Researcher: The target is a DUF538 family protein from Pentapetalae.

Target sequence: MAEKEGAIVKKGHEEGLKMALSLLEEYQLPAGLLPLADVIEVGFVKTTGYMWILQTKKVEHSFKMISKLVSYGAEITGYVEKKRIKKLKGVKAKELMLWPPVGDISVDDSPTGKIHFKSLAGITKTFPVEAFAAGQKGSRGATIKLSPCGGTSSTENCKSVDNMKSDNATATEL

Starting minibinder: QHMSKSEKIMFVLIQIRYALRRYIRKKNGDDDDDDDDDDDDFSIEELEEYLIQAIKFLIKLLKSQ

The two are predicted to dock like this:
């Protein structure tokens, strides 16, 4: 509760997802790193980097390029900083038949194109950053079922994207 | 890559050893506060949950014939 003091909070799937994506971009993390499904709210405390994400239920996402199954809980928290999320909670990456929690995700300072996951499984796992690009078809058919721009009226969806950018610029609470 | 039963057991034992060392260190307050700080990312509750999960899986592996 005290961790949330001074937070910018966005409620609902569209506003929450926009904020989560904006945070990833602002802190130079890949946009597909958090494949959220039905977002209830997202909060962020600029001064500490504390972030929380609430979604209706756990999501298991398969990252096709690296053949990894990752679980994103109904509540995800962590401390976001440039190219890194520390003390991550609510994310687990499958190893064999175990689900070690992931505690740290980082991108190299130099542009090596690599991202690193530290979990209770011990050794840091390193992957190409492009495996976590936005719009990856790793999820099970969700993208095909839902047209990203609405299929019928792309102009309206483009305005929604503009709103996201405007909100991000206005709400740059850092 | 497939793993034999004995390879799976060894993998799980390594996971248990690693998580247990972190658990004991955190319980005792003996932090190596330098370096990567992987232990700072995991609470005692997370360590316990993972240890229990790994021990249960080990028991299942040992009982499988």
């Amino acid at each position: 509760m005290a961790e949330k003091e001074g937070a910018i909070v966005k409620k609902g799937h569209e506003e929450g997802l926009k904020m989560a994506l904006s945070l990833l971009e602002e802190y130079q993390l890949p946009a597909g790193l958090l494949p959220l499904a039905d977002v209830i709210e997202v909060g962020f405390v600029k001064t500490t980097g504390y972030m929380w994400i609430l979604q209706t239920k756990k999501v298991e996402h398969s990252f096709k390029m690296i053949s990894k199954l990752v679980s994103y809980g109904a509540e995800i928290t962590g401390y976001v900083e440039k190219k890194r999320i520390k003390k991550l909670k609510g994310v687990k990456a499958k190893e064999l038949m175990l689900w070690p929690p992931v505690g740290d995700i980082s991108v190299d300072d130099s542009p090596t194109g690599k991202i690193h996951f530290k979990s209770l499984a011990g050794i840091t796992k390193t992957f190409p950053v492009e495996a976590f690009a936005a719009g990856q078809k790793g999820s099970r058919g969700a993208t095909i079922k839902l047209s990203p721009c609405g299929g019928t009226s792309s102009t309206e969806n483009c305005k929604s994207v503009d709103n996201m950018k405007s909100d991000n610029a206005t709400a740059t609470e850092l | 890559q497939h793993m034999s039963k004995s390879e799976k057991i060894m993998f799980v034992l390594i996971q248990i050893r690693y998580a247990l060392r972190r658990y004991i260190r955190k319980k005792n307050g003996d932090d190596d506060d330098d370096d990567d700080d992987d232990d700072d990312d995991f609470s005692i509750e997370e360590l316990e949950e993972y240890l229990i999960q790994a021990i249960k899986f080990l028991i299942k592996l040992l009982k499988s014939q």

Modeller: All structures and binding outcomes here are computed predictions, not measurements.

Researcher: The first candidate is E46Y+L47M+A54M, in the binder's second helix. Glu46 forms a salt bridge with target Lys89, Leu47 rests against target Leu120, and Ala54 grazes target Leu98. Is it a stronger binder than the start?

Modeller: No, it is predicted to be far weaker, so the start remains the working design. No reliable pose emerges. Losing the charge pair or crowding the helix face could be responsible, but the mutations cannot be separated.

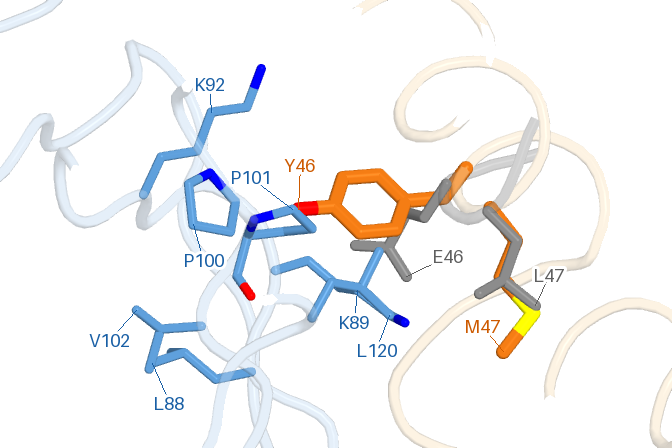
E46Y and L47M overlaid on the earlier pose near target Lys89, Pro101 and Leu120, with old side chains gray, new ones orange and target residues blue. Throughout, dashed lines are the polar contacts of just the one model drawn; the text counts only contacts that most of the models share.

Researcher: D41H changes the binder's loop, where Asp41 makes a backbone hydrogen bond to target Lys89 and lies near target Asp104. Would you keep it or drop it?

Modeller: Keep it; predicted binding improves, and this becomes the working design. His41 hydrogen-bonds to the backbone of target Lys87 and Leu88 and nestles against them, Lys89 and Gly103. Relief of repulsion between the aspartates and a closer fit probably outweigh the losses, which include binder Glu49's salt bridge to target Lys92.

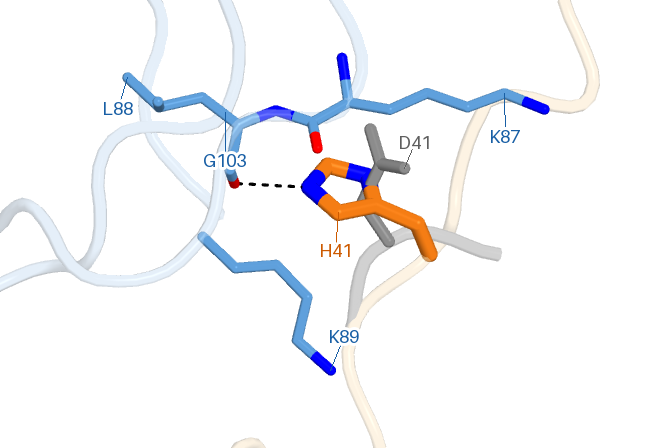
D41H beside target Lys87, Leu88, Lys89 and Gly103, with the old binder overlaid on the new pose.

Researcher: Asp31, also in the binder's loop, has no lasting target contact. Does D31E bind more tightly than the working design?

Modeller: No, modelled binding is essentially unchanged, and Asp31 stays. Glutamate finds no partner either, so moving the same charge slightly outward presumably matters little.

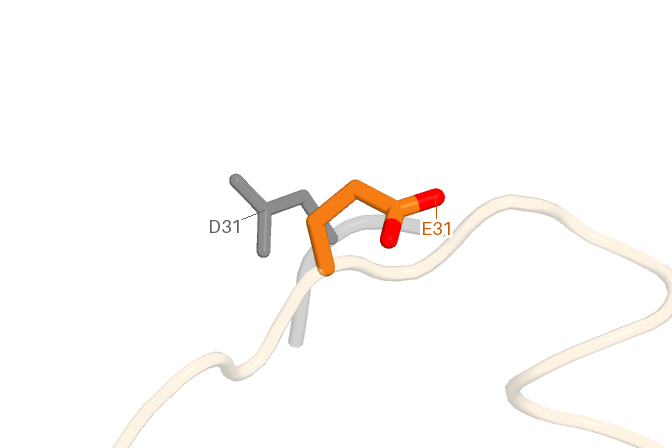
D31E, with no target residue close enough to draw.

Researcher: In R22Y+L47I, Arg22 of the binder's first helix starts out hydrogen-bonded to the backbone of target Leu120, which binder Leu47 also touches. Does this retain, exceed or fall short of the working design's binding?

Modeller: It falls short in the prediction. Both new side chains lie against Leu120, but the hydrogen bond goes, and binder His41 loses contact with target Lys89. Isoleucine branches nearer the backbone and tyrosine adds a ring, so either might disturb the fit.

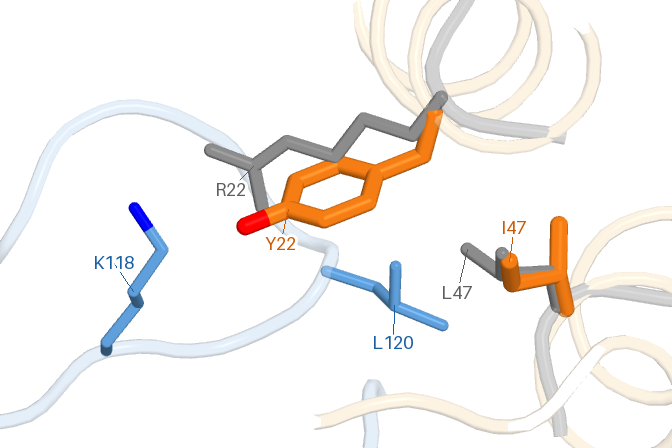
R22Y and L47I near target Lys118 and Leu120, with the old binder overlaid on the new pose.

Researcher: E46D+A54P replaces the binder glutamate paired with target Lys89 and the alanine skimming target Leu98. Can it out-bind the working design?

Modeller: No, it is expected to fall far short. Pro54 meets Leu98, but Asp46 has no stable contact, the pose shifts, and binder His41 loses much of its hold. Aspartate may be too short for the salt bridge, while proline, lacking a backbone NH, probably distorts the helix.

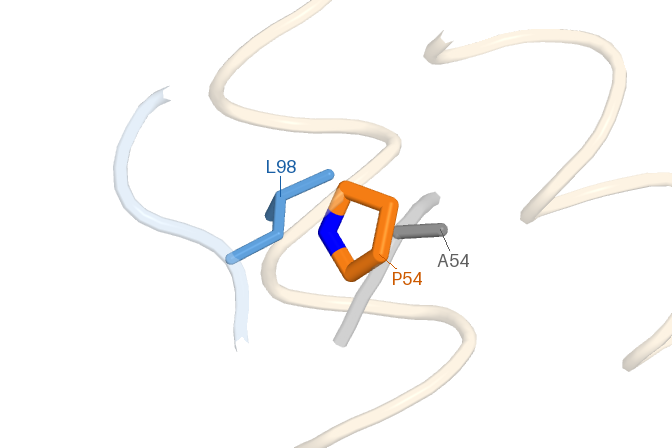
A54P beside target Leu98.

Researcher: Consider A19Y+D37Y+F57R. Binder Ala19 brushes target Leu120, Asp37 has no regular partner, and Phe57 covers target Leu96, Met97 and Leu98. Is this a stronger binder?

Modeller: No, it is computed to be weaker. Binder Tyr37 reaches target Lys87 through Lys89 and Leu120, but the pose moves and it takes over His41's hydrogen bond to target Leu88. Tyr19 only skims target Trp99 through Pro101, and Arg57 hardly reaches Leu96. The loop may merely be trading contacts while a hydrophobic patch loses its cover.

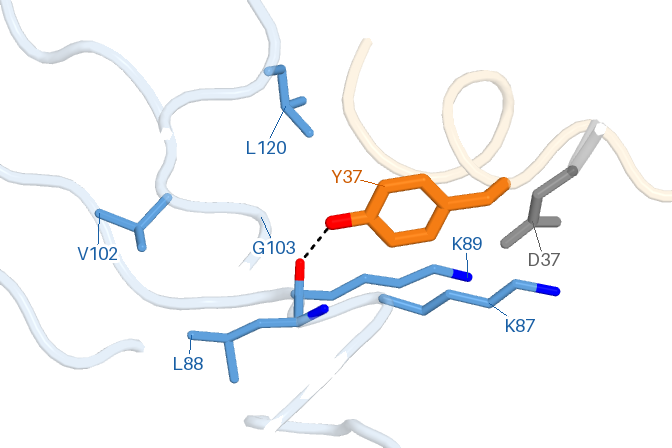
D37Y near target Lys87, Leu88, Lys89 and Leu120, with the old binder overlaid on the new pose.

Researcher: R22K+E46Q alters the binder arginine bonded to target Leu120's backbone and the glutamate paired with target Lys89. Keep it or drop it?

Modeller: Drop it; predicted binding suffers. Lys22 only grazes Leu120, and Gln46 makes faint contact around Lys89. A neutral amide cannot form the salt bridge, a plausible cause, though this pair does not isolate it.

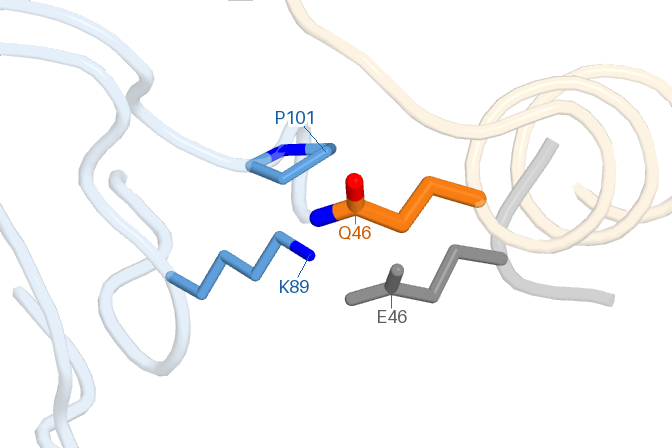
E46Q beside target Lys89 and Pro101.

Researcher: Tyr18 in the binder's first helix leans on target Ala121. Does Y18F bind more tightly?

Modeller: No, computed binding is about the same, so Tyr18 stays. Phenylalanine keeps the Ala121 contact, suggesting that the hydroxyl contributes little.

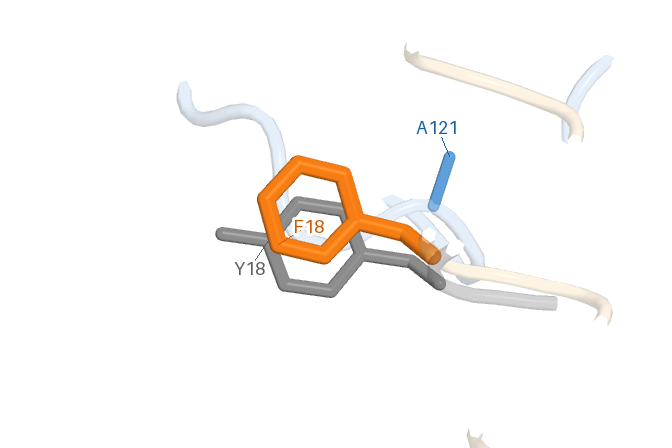
Y18F beside target Ala121.

Researcher: Binder Gln15 sits against target Ala121, and Ala19 lightly touches target Leu120. Does Q15L+A19I retain, exceed or fall short of the working design's binding?

Modeller: It is predicted to fall far short. There is no trustworthy pose, so contacts cannot explain the result. Losing the polar amide or adding bulk at position 19 are both possible causes.

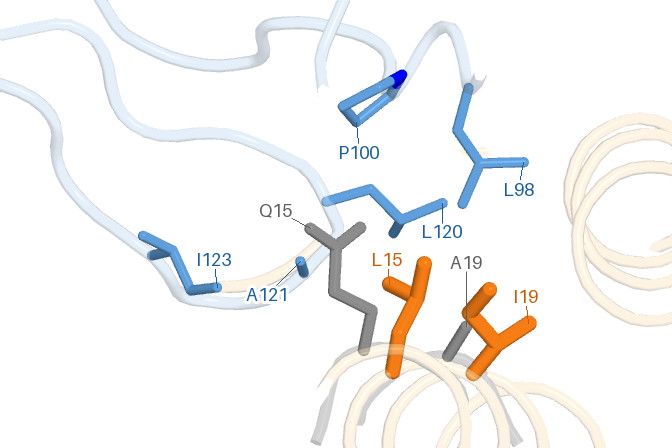
Q15L and A19I with target Leu98, Pro100, Leu120, Ala121 and Ile123.

Researcher: V12Y+Y50N involves both binder helices. Val12 just reaches target Leu98, while Tyr50 spreads across target Leu98, Trp99, Pro100, Pro101 and Leu120. Can it out-bind the working design?

Modeller: No, its modelled binding is weaker. Tyr12 engages target Leu96 and Leu98 and bonds to Met97's backbone, but Asn50 keeps only Leu120, and binder Gln53 loses its hydrogen bond to Trp99. A small polar side chain probably cannot replace a ring across this nonpolar surface.

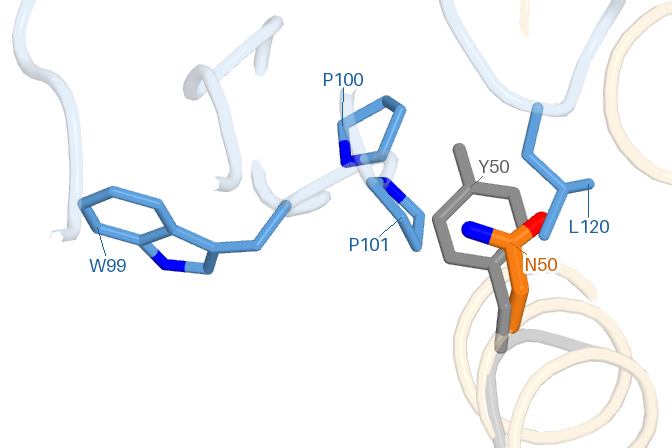
Y50N near target Trp99, Pro100, Pro101 and Leu120, with the old binder overlaid on the new pose.

Researcher: M3V+K8E+V12E lies toward the binder's N-terminus, where Met3 and Lys8 contact target Leu96 and Val12 grazes target Leu98. Is it a stronger binder?

Modeller: No, the prediction is weaker binding. Glu12 hydrogen-bonds to the target backbone from Leu96 to Leu98, and Glu8 still touches Leu96. However, the pose shifts, and binder Val3 and Phe11 no longer hold that leucine. Burying a carboxylate among hydrophobic residues may cost more than the new bonds repay.

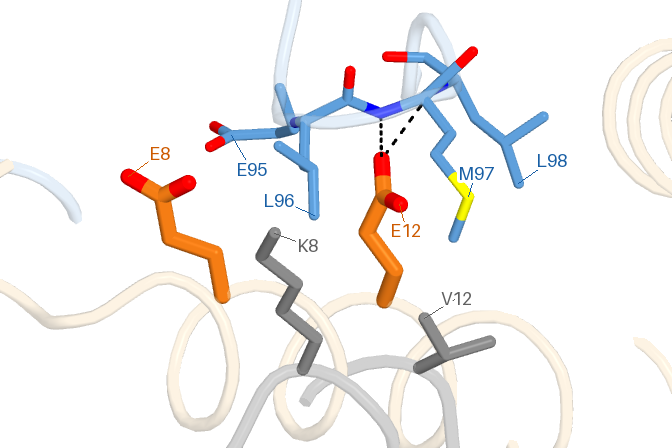
V12E and K8E beside target Glu95, Leu96, Met97 and Leu98.

Researcher: R22Y+E46R replaces the binder's hydrogen-bond donor to target Leu120 and its salt-bridge partner for target Lys89. Would you keep it?

Modeller: Drop it; predicted binding suffers badly, and no dependable pose is found. Arg46 would put positive charge near Lys89, likely turning attraction into repulsion. Tyr22 also appeared in an earlier losing candidate and may share the blame.

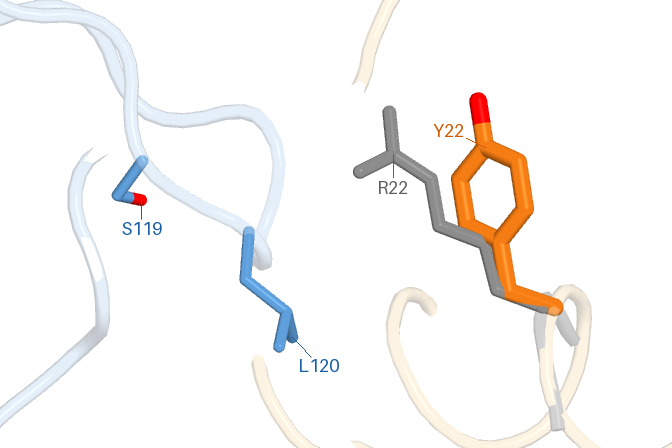
R22Y overlaid on the earlier pose near target Ser119 and Leu120.

Researcher: Take F11V+R22D+Q53M. Binder Phe11 contacts target Glu95, Leu96 and Ile123, and Arg22 bonds to target Leu120. Binder Gln53 touches target Leu98 and bonds to Trp99's backbone. Does this bind more tightly?

Modeller: No; computed binding is far weaker. Val11 keeps only Leu96, while Asp22 and Met53 scarcely reach Leu120 and Leu98, respectively. Less hydrophobic coverage together with lost hydrogen bonding could explain it, though the individual shares are unknown.

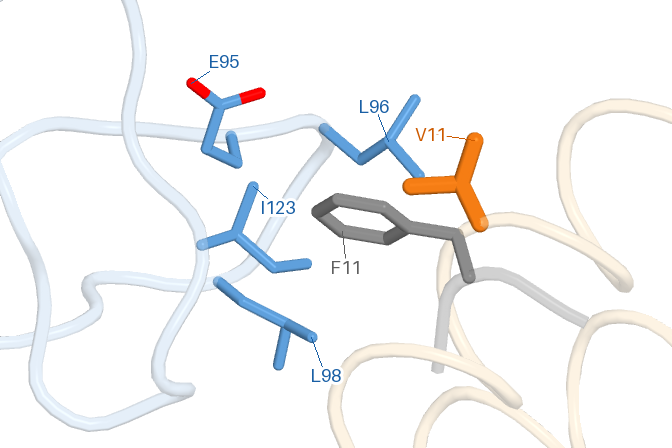
F11V with target Glu95, Leu96, Leu98 and Ile123.

Researcher: Binder Asp37 has no persistent target contact. Does D37E retain, exceed or fall short of the working design's binding?

Modeller: It retains it in the prediction, and Asp37 stays. The longer acid also lacks a steady partner, which probably explains the tie.

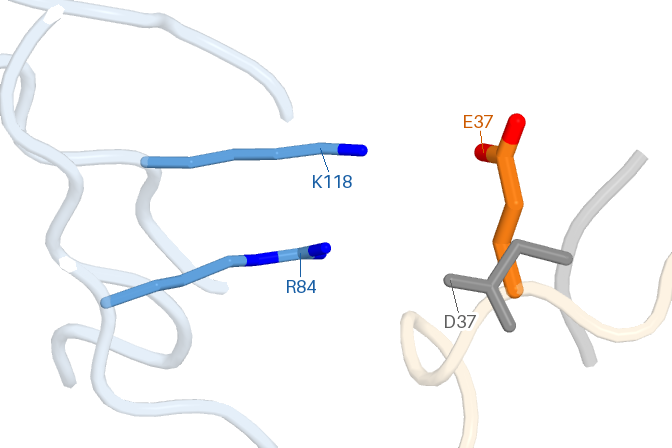
D37E with target Arg84 and Lys118.

Researcher: Phe57 in the binder's second helix spans target Leu96, Met97 and Leu98. Can F57L out-bind the working design?

Modeller: No, it is expected to fall short. Leu57 holds Met97 and Leu98 but loses Leu96, and binder Phe11 slips off target Ile123. This lone mutation suggests that the patch needs an aromatic ring's breadth as well as hydrophobicity.

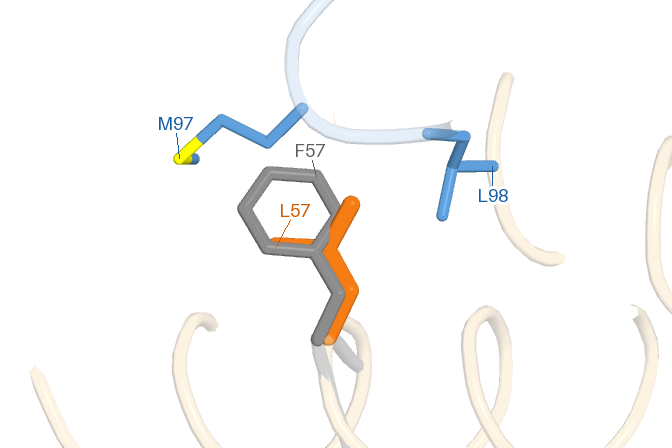
F57L beside target Met97 and Leu98, with the old binder overlaid on the new pose.

Researcher: R22S shortens the binder side chain bonded to target Leu120's backbone. Is it a stronger binder?

Modeller: No, it is predicted to be equivalent, and Arg22 stays. Ser22 makes no lasting contact, so that hydrogen bond looks dispensable. The earlier losses involving position 22 more likely reflect the accompanying mutations or the particular replacements.

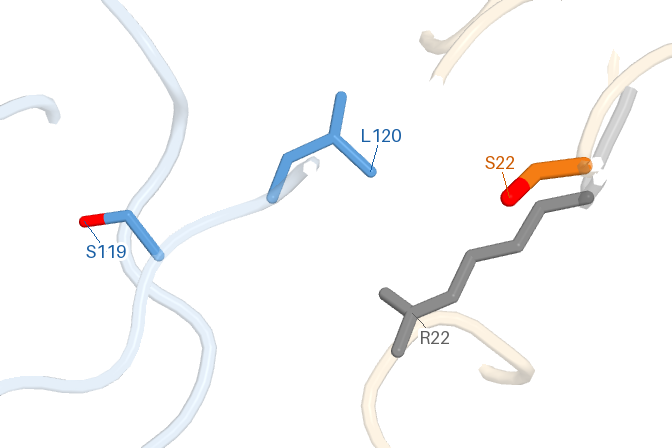
R22S near target Ser119 and Leu120.

Researcher: D39P+F57Y changes a binder loop aspartate without a regular contact and the ring covering target Leu96 through Leu98. Keep it or drop it?

Modeller: Keep it; modelled binding improves, and both mutations join D41H in the working design. Tyr57 preserves the ring's contacts, Pro39 settles against target Gly103 and Lys118, and binder Asp37 gains a backbone hydrogen bond to Lys118. Proline may stiffen the acidic loop in a useful shape, although neither mutation can be credited alone.

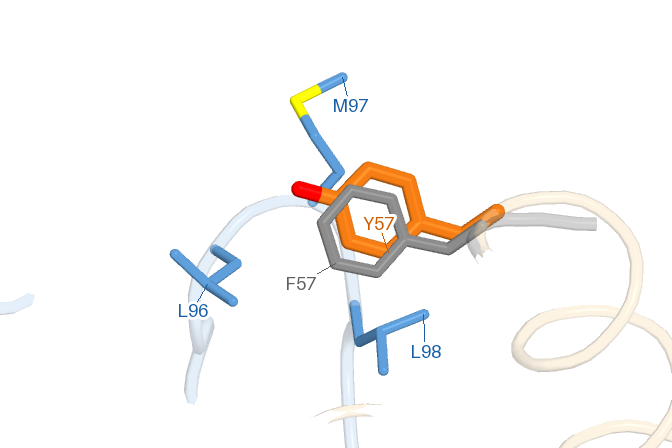
F57Y beside target Leu96, Met97 and Leu98.

Researcher: In A19V+I44L+L47Y, binder Ala19 initially grazes target Leu120, Leu47 rests on it, and Ile44 has no stable target contact. Does this bind more tightly than the working design?

Modeller: Yes, it is predicted to bind more tightly, and all three are carried forward. Val19 meets target Leu120 and Ala121, Tyr47 stays on Leu120, and Leu44 remains unengaged. Binder Tyr50 trades target Pro101 for Ala121, and Gln15 gains target Ile123. The group may fill the space around Leu120 better. Size alone is an unlikely explanation, since candidates with tyrosine or isoleucine at position 19 fared worse.

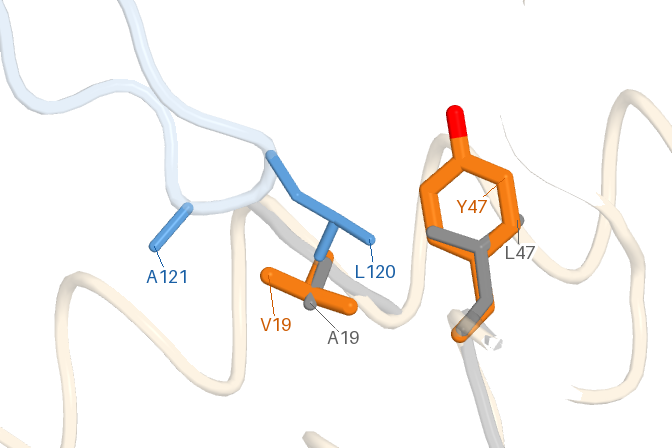
A19V and L47Y beside target Leu120 and Ala121, with the old binder overlaid on the new pose.

Researcher: Ile14 in the binder's first helix has no consistent target contact. Does I14T retain, exceed or fall short of the working design's binding?

Modeller: It retains the computed binding, and Ile14 stays. Threonine does not engage the target either, so the position appears peripheral in this pose.

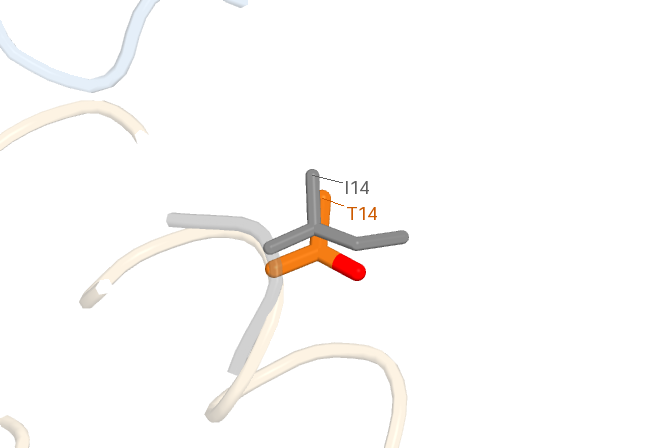
I14T, with no target residue near enough to show.

Researcher: Which design is best overall?

Modeller: The one carrying A19V+D39P+D41H+I44L+L47Y+F57Y. It has a confidently modelled interface and is predicted to bind far better than the start.

Final sequence: QHMSKSEKIMFVLIQIRYVLRRYIRKKNGDDDDDDDDDPDHFSLEEYEEYLIQAIKYLIKLLKSQ

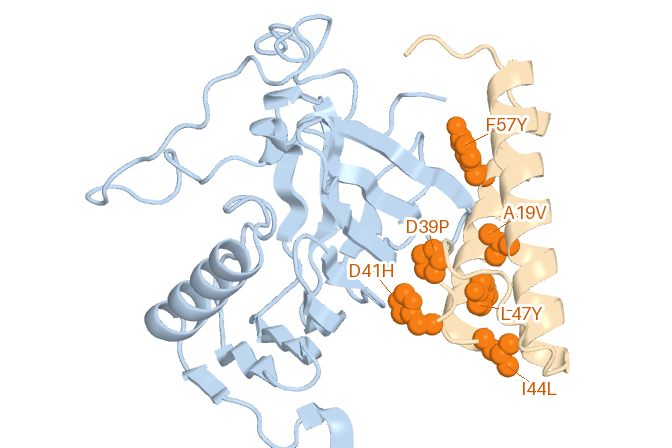
The whole final complex, with the target pale blue, the binder pale orange and side chains that differ from the start as orange spheres.

Researcher: What does this target want from a binder?

Modeller: The predictions favor broad aromatic side chains over the target's hydrophobic loop from Leu96 to Pro101. Binder Phe11, Phe42, Tyr50 and Tyr57 supply them, supported by Met3, Lys8 and Gln53, whose amide bonds to the target backbone. Around target Leu120 and Ala121, they favor binder Val19 and Tyr47 together, with Gln15 retained and either tyrosine or phenylalanine at 18.

In the binder's loop, they favor histidine at 41 to meet the backbone of target Lys87 and Leu88, and proline at 39, at least alongside Tyr57. Binder Glu46 looks worth preserving opposite target Lys89: every candidate replacing it loses predicted binding, although each carries other mutations too. The single changes at binder positions 14, 22, 31 and 37 make little difference.

The predictions argue against an acid near target Asp104 and against shrinking the binder's ring at 57. With less certainty, because the mutations come in groups, they also disfavor small side chains at 11 and 50, proline within the second helix, and new charges against the hydrophobic loop. Extra contacts seem to offer little when they displace the ones already carrying the interface.